Swapping residues in a minibinder against a Bacillota head-tail adaptor protein

The binder covers a surface of the Bacillota head-tail adaptor protein made largely of loops, together with a short helical stretch near the N-terminus and aromatic side chains on strands. The binder itself has 72 residues in three helices.

Target sequence: MFVANIVPGQGFQEIQIKTKSTAKSDAGRVVNEGYKLTTKTFWGIVAEASQREKEEWKQNQHPITHTVVQYGAGVKAKATDYLVLPDGRRFYVQGVDNAGSLNVSMLYYVEERFDIK

Starting binder: SVDELVQMYREAYSREEAIAYLKRNIRVYKKIIGDFRKAYEKGELSRFQYMQWQELKVQRAILKMILKQIQQ

Every structure and binding effect here is a computer prediction, not a measurement. Each mutant is made from and compared with the reference, the best design so far, and its swaps carry forward only if it becomes the new reference.

1. Problem: Binder N25 grazes target G11 and F12, and E44, in a binder loop, grazes target L102. What follows from N to Q at position 25 with E to L at position 44? Solution: The predicted effect is positive, and this mutant becomes the reference. Q25 rests against G11 and F12 and hydrogen-bonds to the F12 backbone, while L44 makes no lasting contact. Glutamine's extra reach probably helps, though neither swap is tested alone.

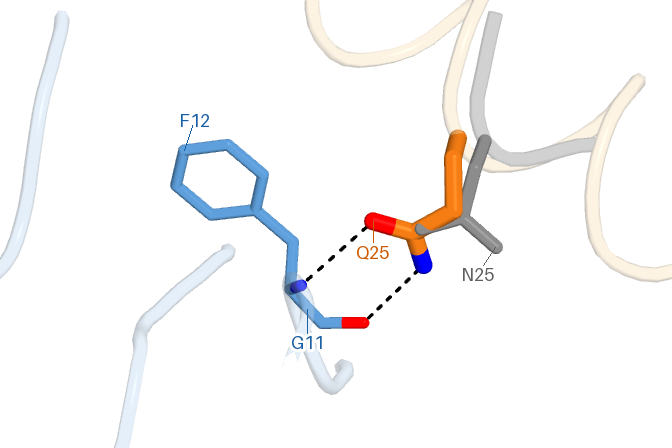
N to Q at position 25 beside target G11 and F12, with the old side chain gray, the new one orange and target residues blue. Here and below, any dashes link polar atoms that lie close in one sampled model; only those that persist from model to model count as bonds in the text.

2. Problem: Binder L5 touches target F2 and I6, while binder Y13 lies against target P8 and hydrogen-bonds to the G9 backbone. How does L to R at position 5 fare with Y to Q at position 13? Solution: The pair is predicted to weaken binding greatly. No reliable bound arrangement emerges, perhaps because polar side chains suit these nonpolar partners poorly.

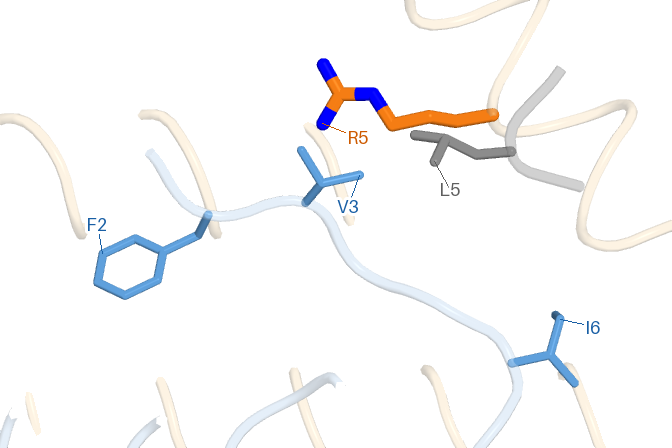
L to R at position 5, near target F2, V3 and I6.

3. Problem: Q54, in the binder's third helix, has no regular target partner. What does Q to E at position 54 do? Solution: Predicted binding is essentially unchanged. E54 also stays clear of the target, which likely makes its charge unimportant.

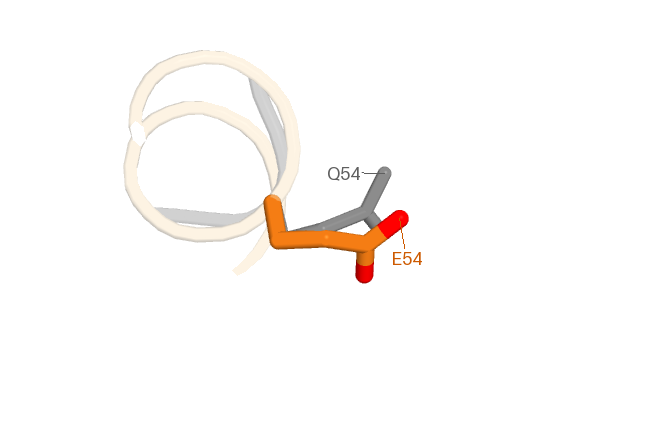
Q to E at position 54, with no target residue close enough to draw.

4. Problem: In the binder's first helix, L5 meets target F2 and I6, and M8 meets target V7 and P8. What about L to I at position 5 with M to F at position 8? Solution: The predicted effect is negative. I5 keeps only I6, and F8 only P8. Both remain hydrophobic, so shape may be the cause.

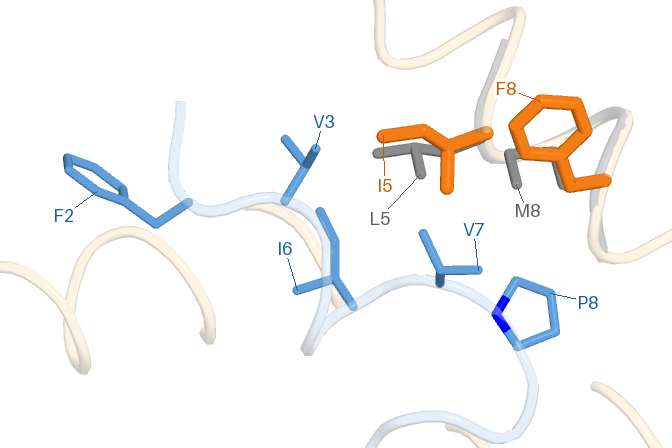
L to I at position 5 and M to F at position 8, near target F2, I6, V7 and P8.

5. Problem: Binder I32 sits against target F12 and Y71, while binder Q49 touches target V104 and hydrogen-bonds to S101. What comes of I to V at position 32 with Q to E at position 49? Solution: This mutant is predicted to strengthen binding and becomes the reference. V32 keeps both aromatic partners, and E49 keeps V104 but loses the S101 bond. These contacts do not explain the gain.

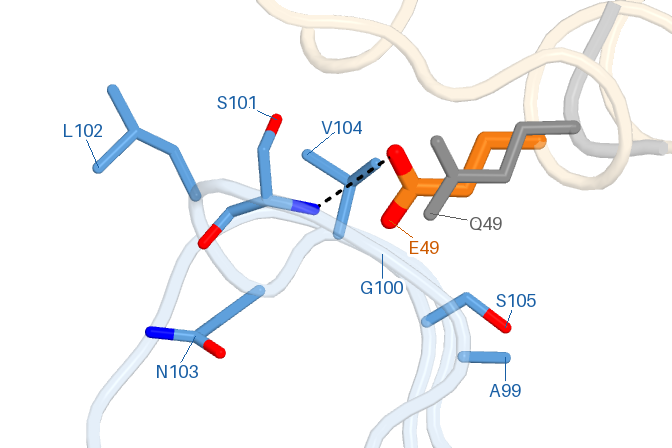
Q to E at position 49, beside target A99 through S105.

6. Problem: K31, in the binder's second helix, brushes target W43 and A73. Does K to P at position 31 matter? Solution: The predicted effect is neutral, so the reference stays. P31 holds no target contact, and binder V32 gains W43. Proline often disrupts helices, but no net cost appears here.

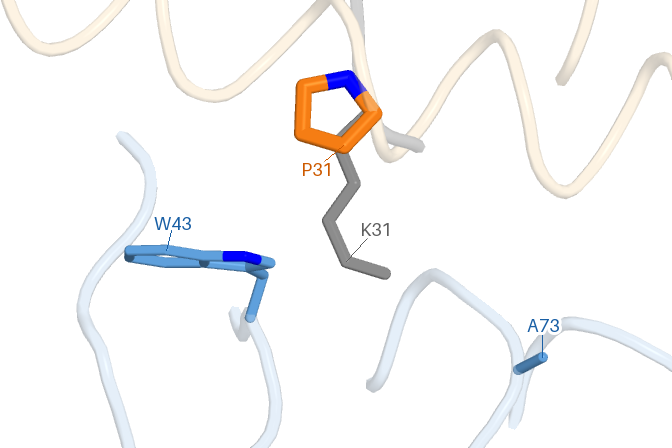
K to P at position 31, near target W43 and A73.

7. Problem: In the binder's third helix, F48 lacks a stable partner and L56 leans on target Y71. What happens with F to Y at position 48 and L to G at position 56? Solution: Predicted binding hardly moves. Y48 reaches target L102, G56 gives up Y71, and binder Q59 loses a hydrogen bond to target N5. The gain and losses may cancel.

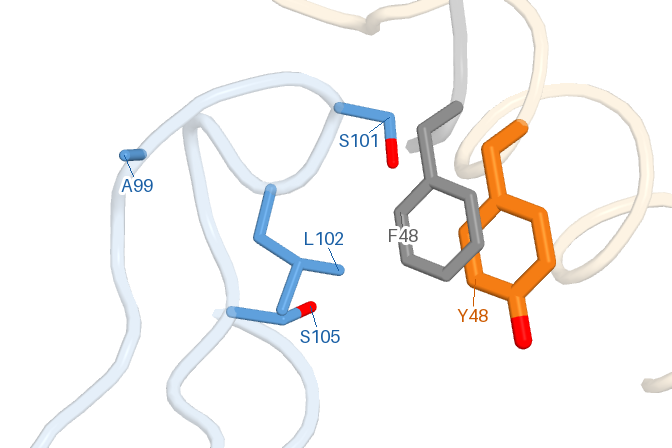
F to Y at position 48, near target S101, L102 and S105.

8. Problem: Binder F36 lies against target Y71 and V104, and binder L56 also meets Y71. How does F to K at position 36 fare with L to F at position 56? Solution: The predicted effect is strongly negative. K36 only skims target Y71, V104 and S105, while F56 contacts target F12 and Y71. Putting a charge in a hydrophobic patch is the likelier cause, although the bulkier F56 may contribute.

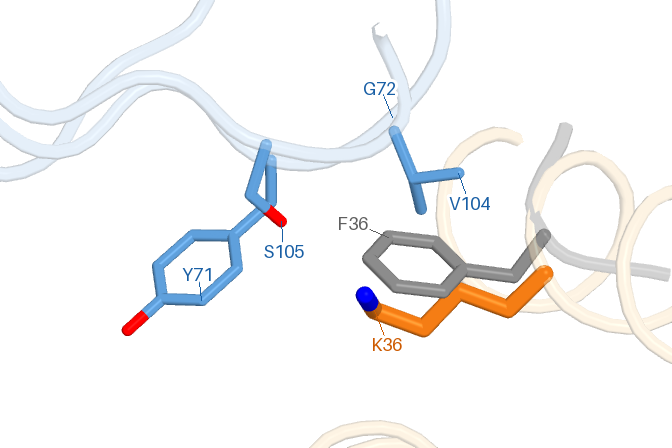
F to K at position 36, near target Y71, V104 and S105.

9. Problem: Binder Q25 touches target G11 and F12, binder D35 touches target G72 and A73, and each hydrogen-bonds to the backbone there. What follows from Q to W at position 25 with D to V at position 35? Solution: These swaps are predicted to weaken binding sharply. The binder cannot be placed with confidence. Plausibly tryptophan is too bulky, or valine's inability to make a side-chain hydrogen bond matters.

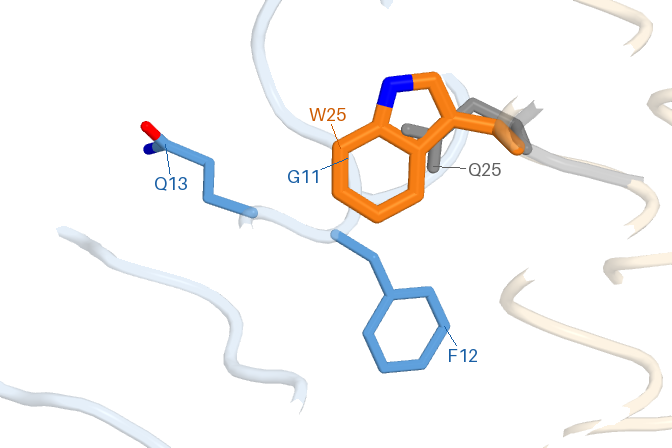
Q to W at position 25, overlaid on the reference's pose near target G11, F12 and Q13.

10. Problem: Binder Y13 engages target P8 and G9, and binder Q25 engages target G11 and F12. What about Y to L at position 13 with Q to N at position 25? Solution: A large negative effect is predicted. L13 loses hold of the target, while N25 bonds to the F12 backbone without glutamine's close fit. Losing tyrosine's ring and hydroxyl probably adds to the cost of the shorter amide.

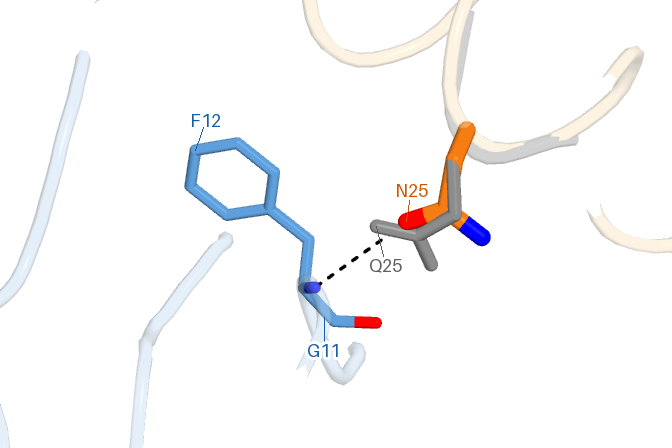
Q to N at position 25, beside target G11 and F12.

11. Problem: Binder A39 just reaches target V104, and binder F48 has no settled contact. What comes of A to I at position 39 with F to Y at position 48? Solution: No real change is predicted. I39 rests on V104, while Y48 finds no partner this time. Extra hydrophobic contact with V104 seems to add little.

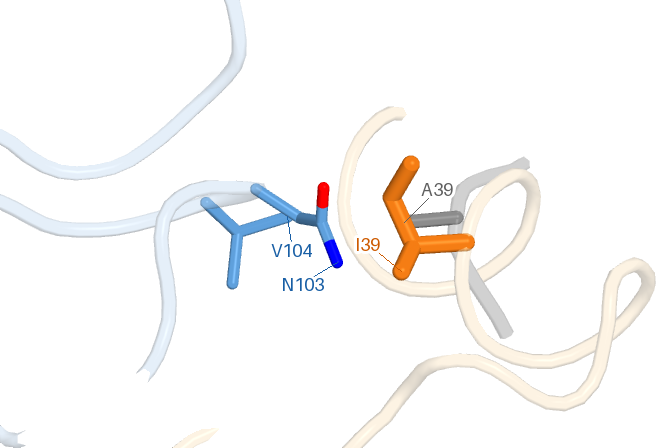
A to I at position 39, near target N103 and V104.

12. Problem: Y21, in the binder's second helix, lies on target G9 and hydrogen-bonds to the G9 and G11 backbone. What does Y to F at position 21 do? Solution: The swap is predicted to weaken binding. F21 makes neither bond and only grazes G9. Since just the hydroxyl is removed, its grip on the glycine-rich loop is probably what counts.

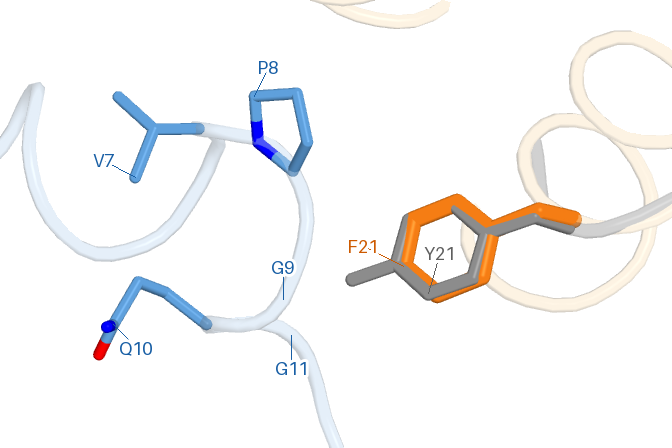
Y to F at position 21, beside target V7 through G11.

13. Problem: Binder L5 contacts target F2 and I6. How does L to F at position 5 fare? Solution: The predicted effect is positive, making this mutant the reference. F5 keeps only I6, but binder Q59 gains a hydrogen bond to the target F2 backbone and packing against N5, and binder V32 gains target W43. The ring may help indirectly, by adjusting how the binder sits.

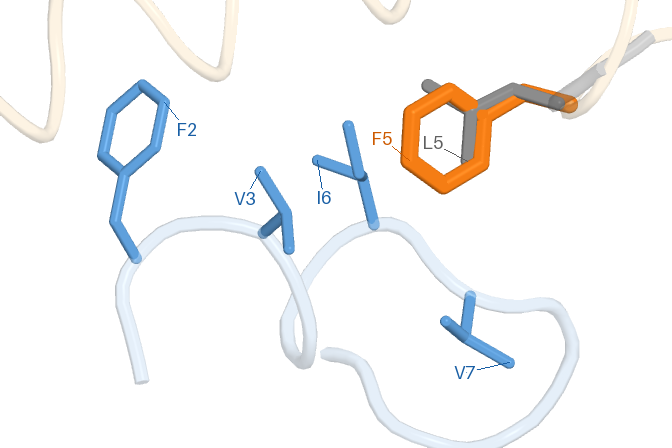
L to F at position 5, near target F2, V3, I6 and V7.

14. Problem: Binder Y13 holds target P8 and G9, and L63, in the binder's third helix, touches target I6. What happens with Y to M at position 13 and L to W at position 63? Solution: This mutant is predicted to weaken binding greatly. W63 spreads over target N5, I6 and G11, but M13 scarcely reaches P8 and lacks the G9 bond. Packing is lost elsewhere too, so both the missing tyrosine and crowding by tryptophan are plausible causes.

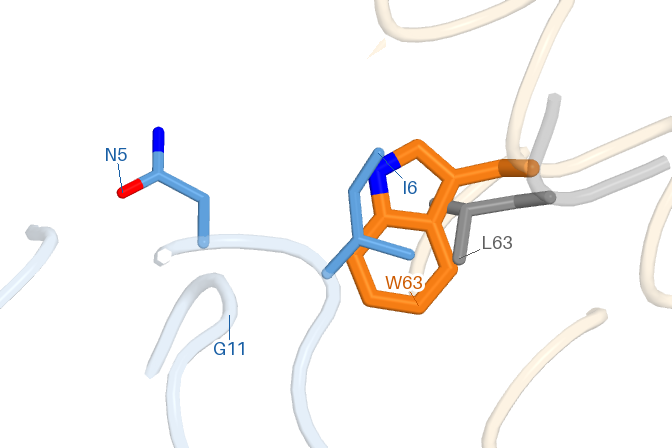
L to W at position 63, near target N5, I6 and G11.

15. Problem: Y29, in the binder's second helix, rests against target F12. What follows from Y to R at position 29? Solution: The predicted effect is negative. R29 keeps F12 and hydrogen-bonds to the target N5 backbone, but binder V32 loses target F12 and W43, and binder Y9 loses packing against target I6. The new bond apparently cannot repay the lost hydrophobic contact.

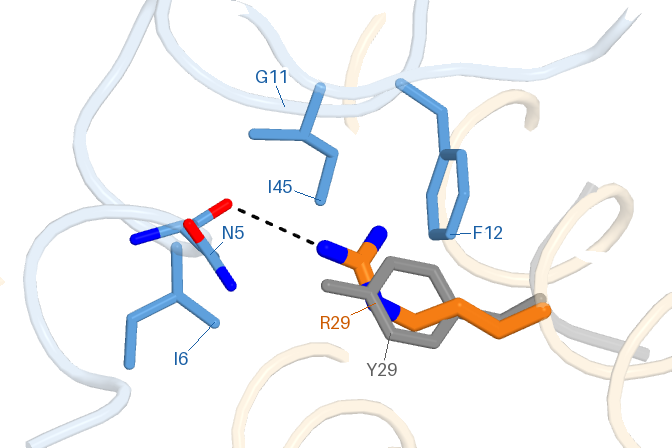
Y to R at position 29, near target N5, I6 and F12.

16. Problem: Binder V28 touches target F12 and W43. In the current reference, binder E49 lies along target L102 to V104 and hydrogen-bonds to the backbone of N103, V104 and S105. What about V to F at position 28 with E to L at position 49? Solution: A strongly negative effect is predicted. F28 keeps the same partners, whereas L49 touches target G100 and V104 with no hydrogen bonds. Losing the carboxylate, well suited to backbone NH groups, is the likelier cause.

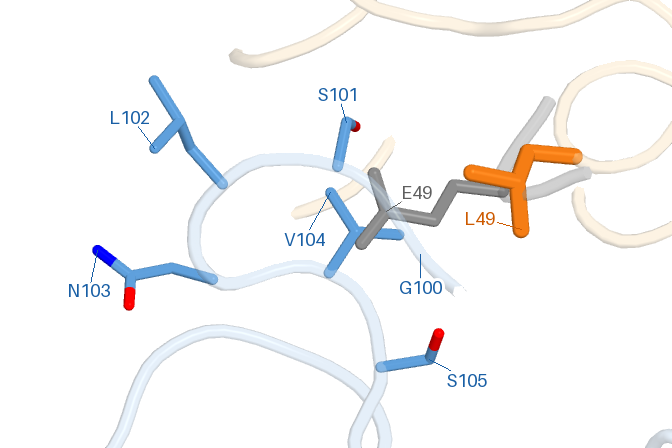
E to L at position 49, beside target G100 through S105.

17. Problem: Binder K31 brushes target W43, and binder A39 brushes target V104. What comes of K to H at position 31 with A to V at position 39? Solution: Predicted binding stays about level, and the reference stands. H31 remains marginal, while V39 settles against V104. Both positions seem peripheral.

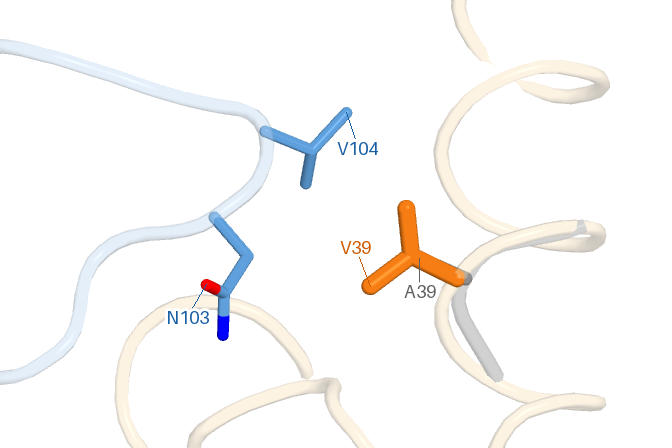
A to V at position 39, near target N103 and V104.

The best design overall is mutant 13, which carries the new residues F5, Q25, V32, L44 and E49 and is predicted to bind far better than the start.

Final binder: SVDEFVQMYREAYSREEAIAYLKRQIRVYKKVIGDFRKAYEKGLLSRFEYMQWQELKVQRAILKMILKQIQQ

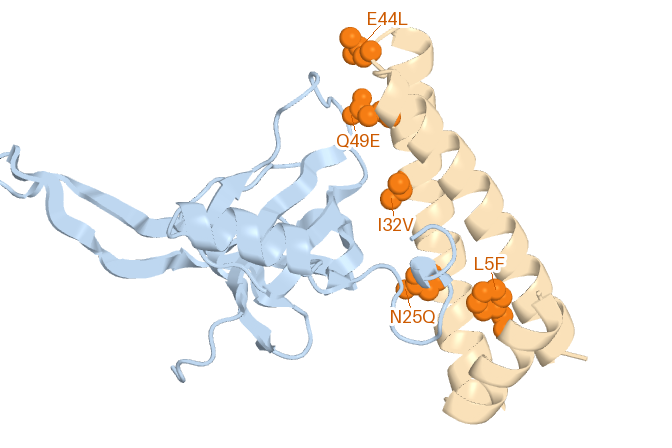
The final complex, with the target pale blue, the binder pale orange and side chains that differ from the start as orange spheres.

The predictions favor a binder that hydrogen-bonds to the target's loop backbone. Tyrosines at binder positions 13 and 21 and glutamine at 25 engage target G9 to F12, aspartate at 35 engages target A73, and glutamate at 49 engages target N103 to S105. Of these, only Y21 is tested alone.

They also favor hydrophobic packing, with binder F5 on target I6, binder V28, Y29 and V32 around target F12, and binder F36 on target Y71 and V104. The swaps tried at binder positions 31, 39, 48 and 54 offer no predicted gain. The predictions argue against removing the backbone-binding groups, and against putting a positive charge in place of the aromatic ring at position 29 or, probably, 36.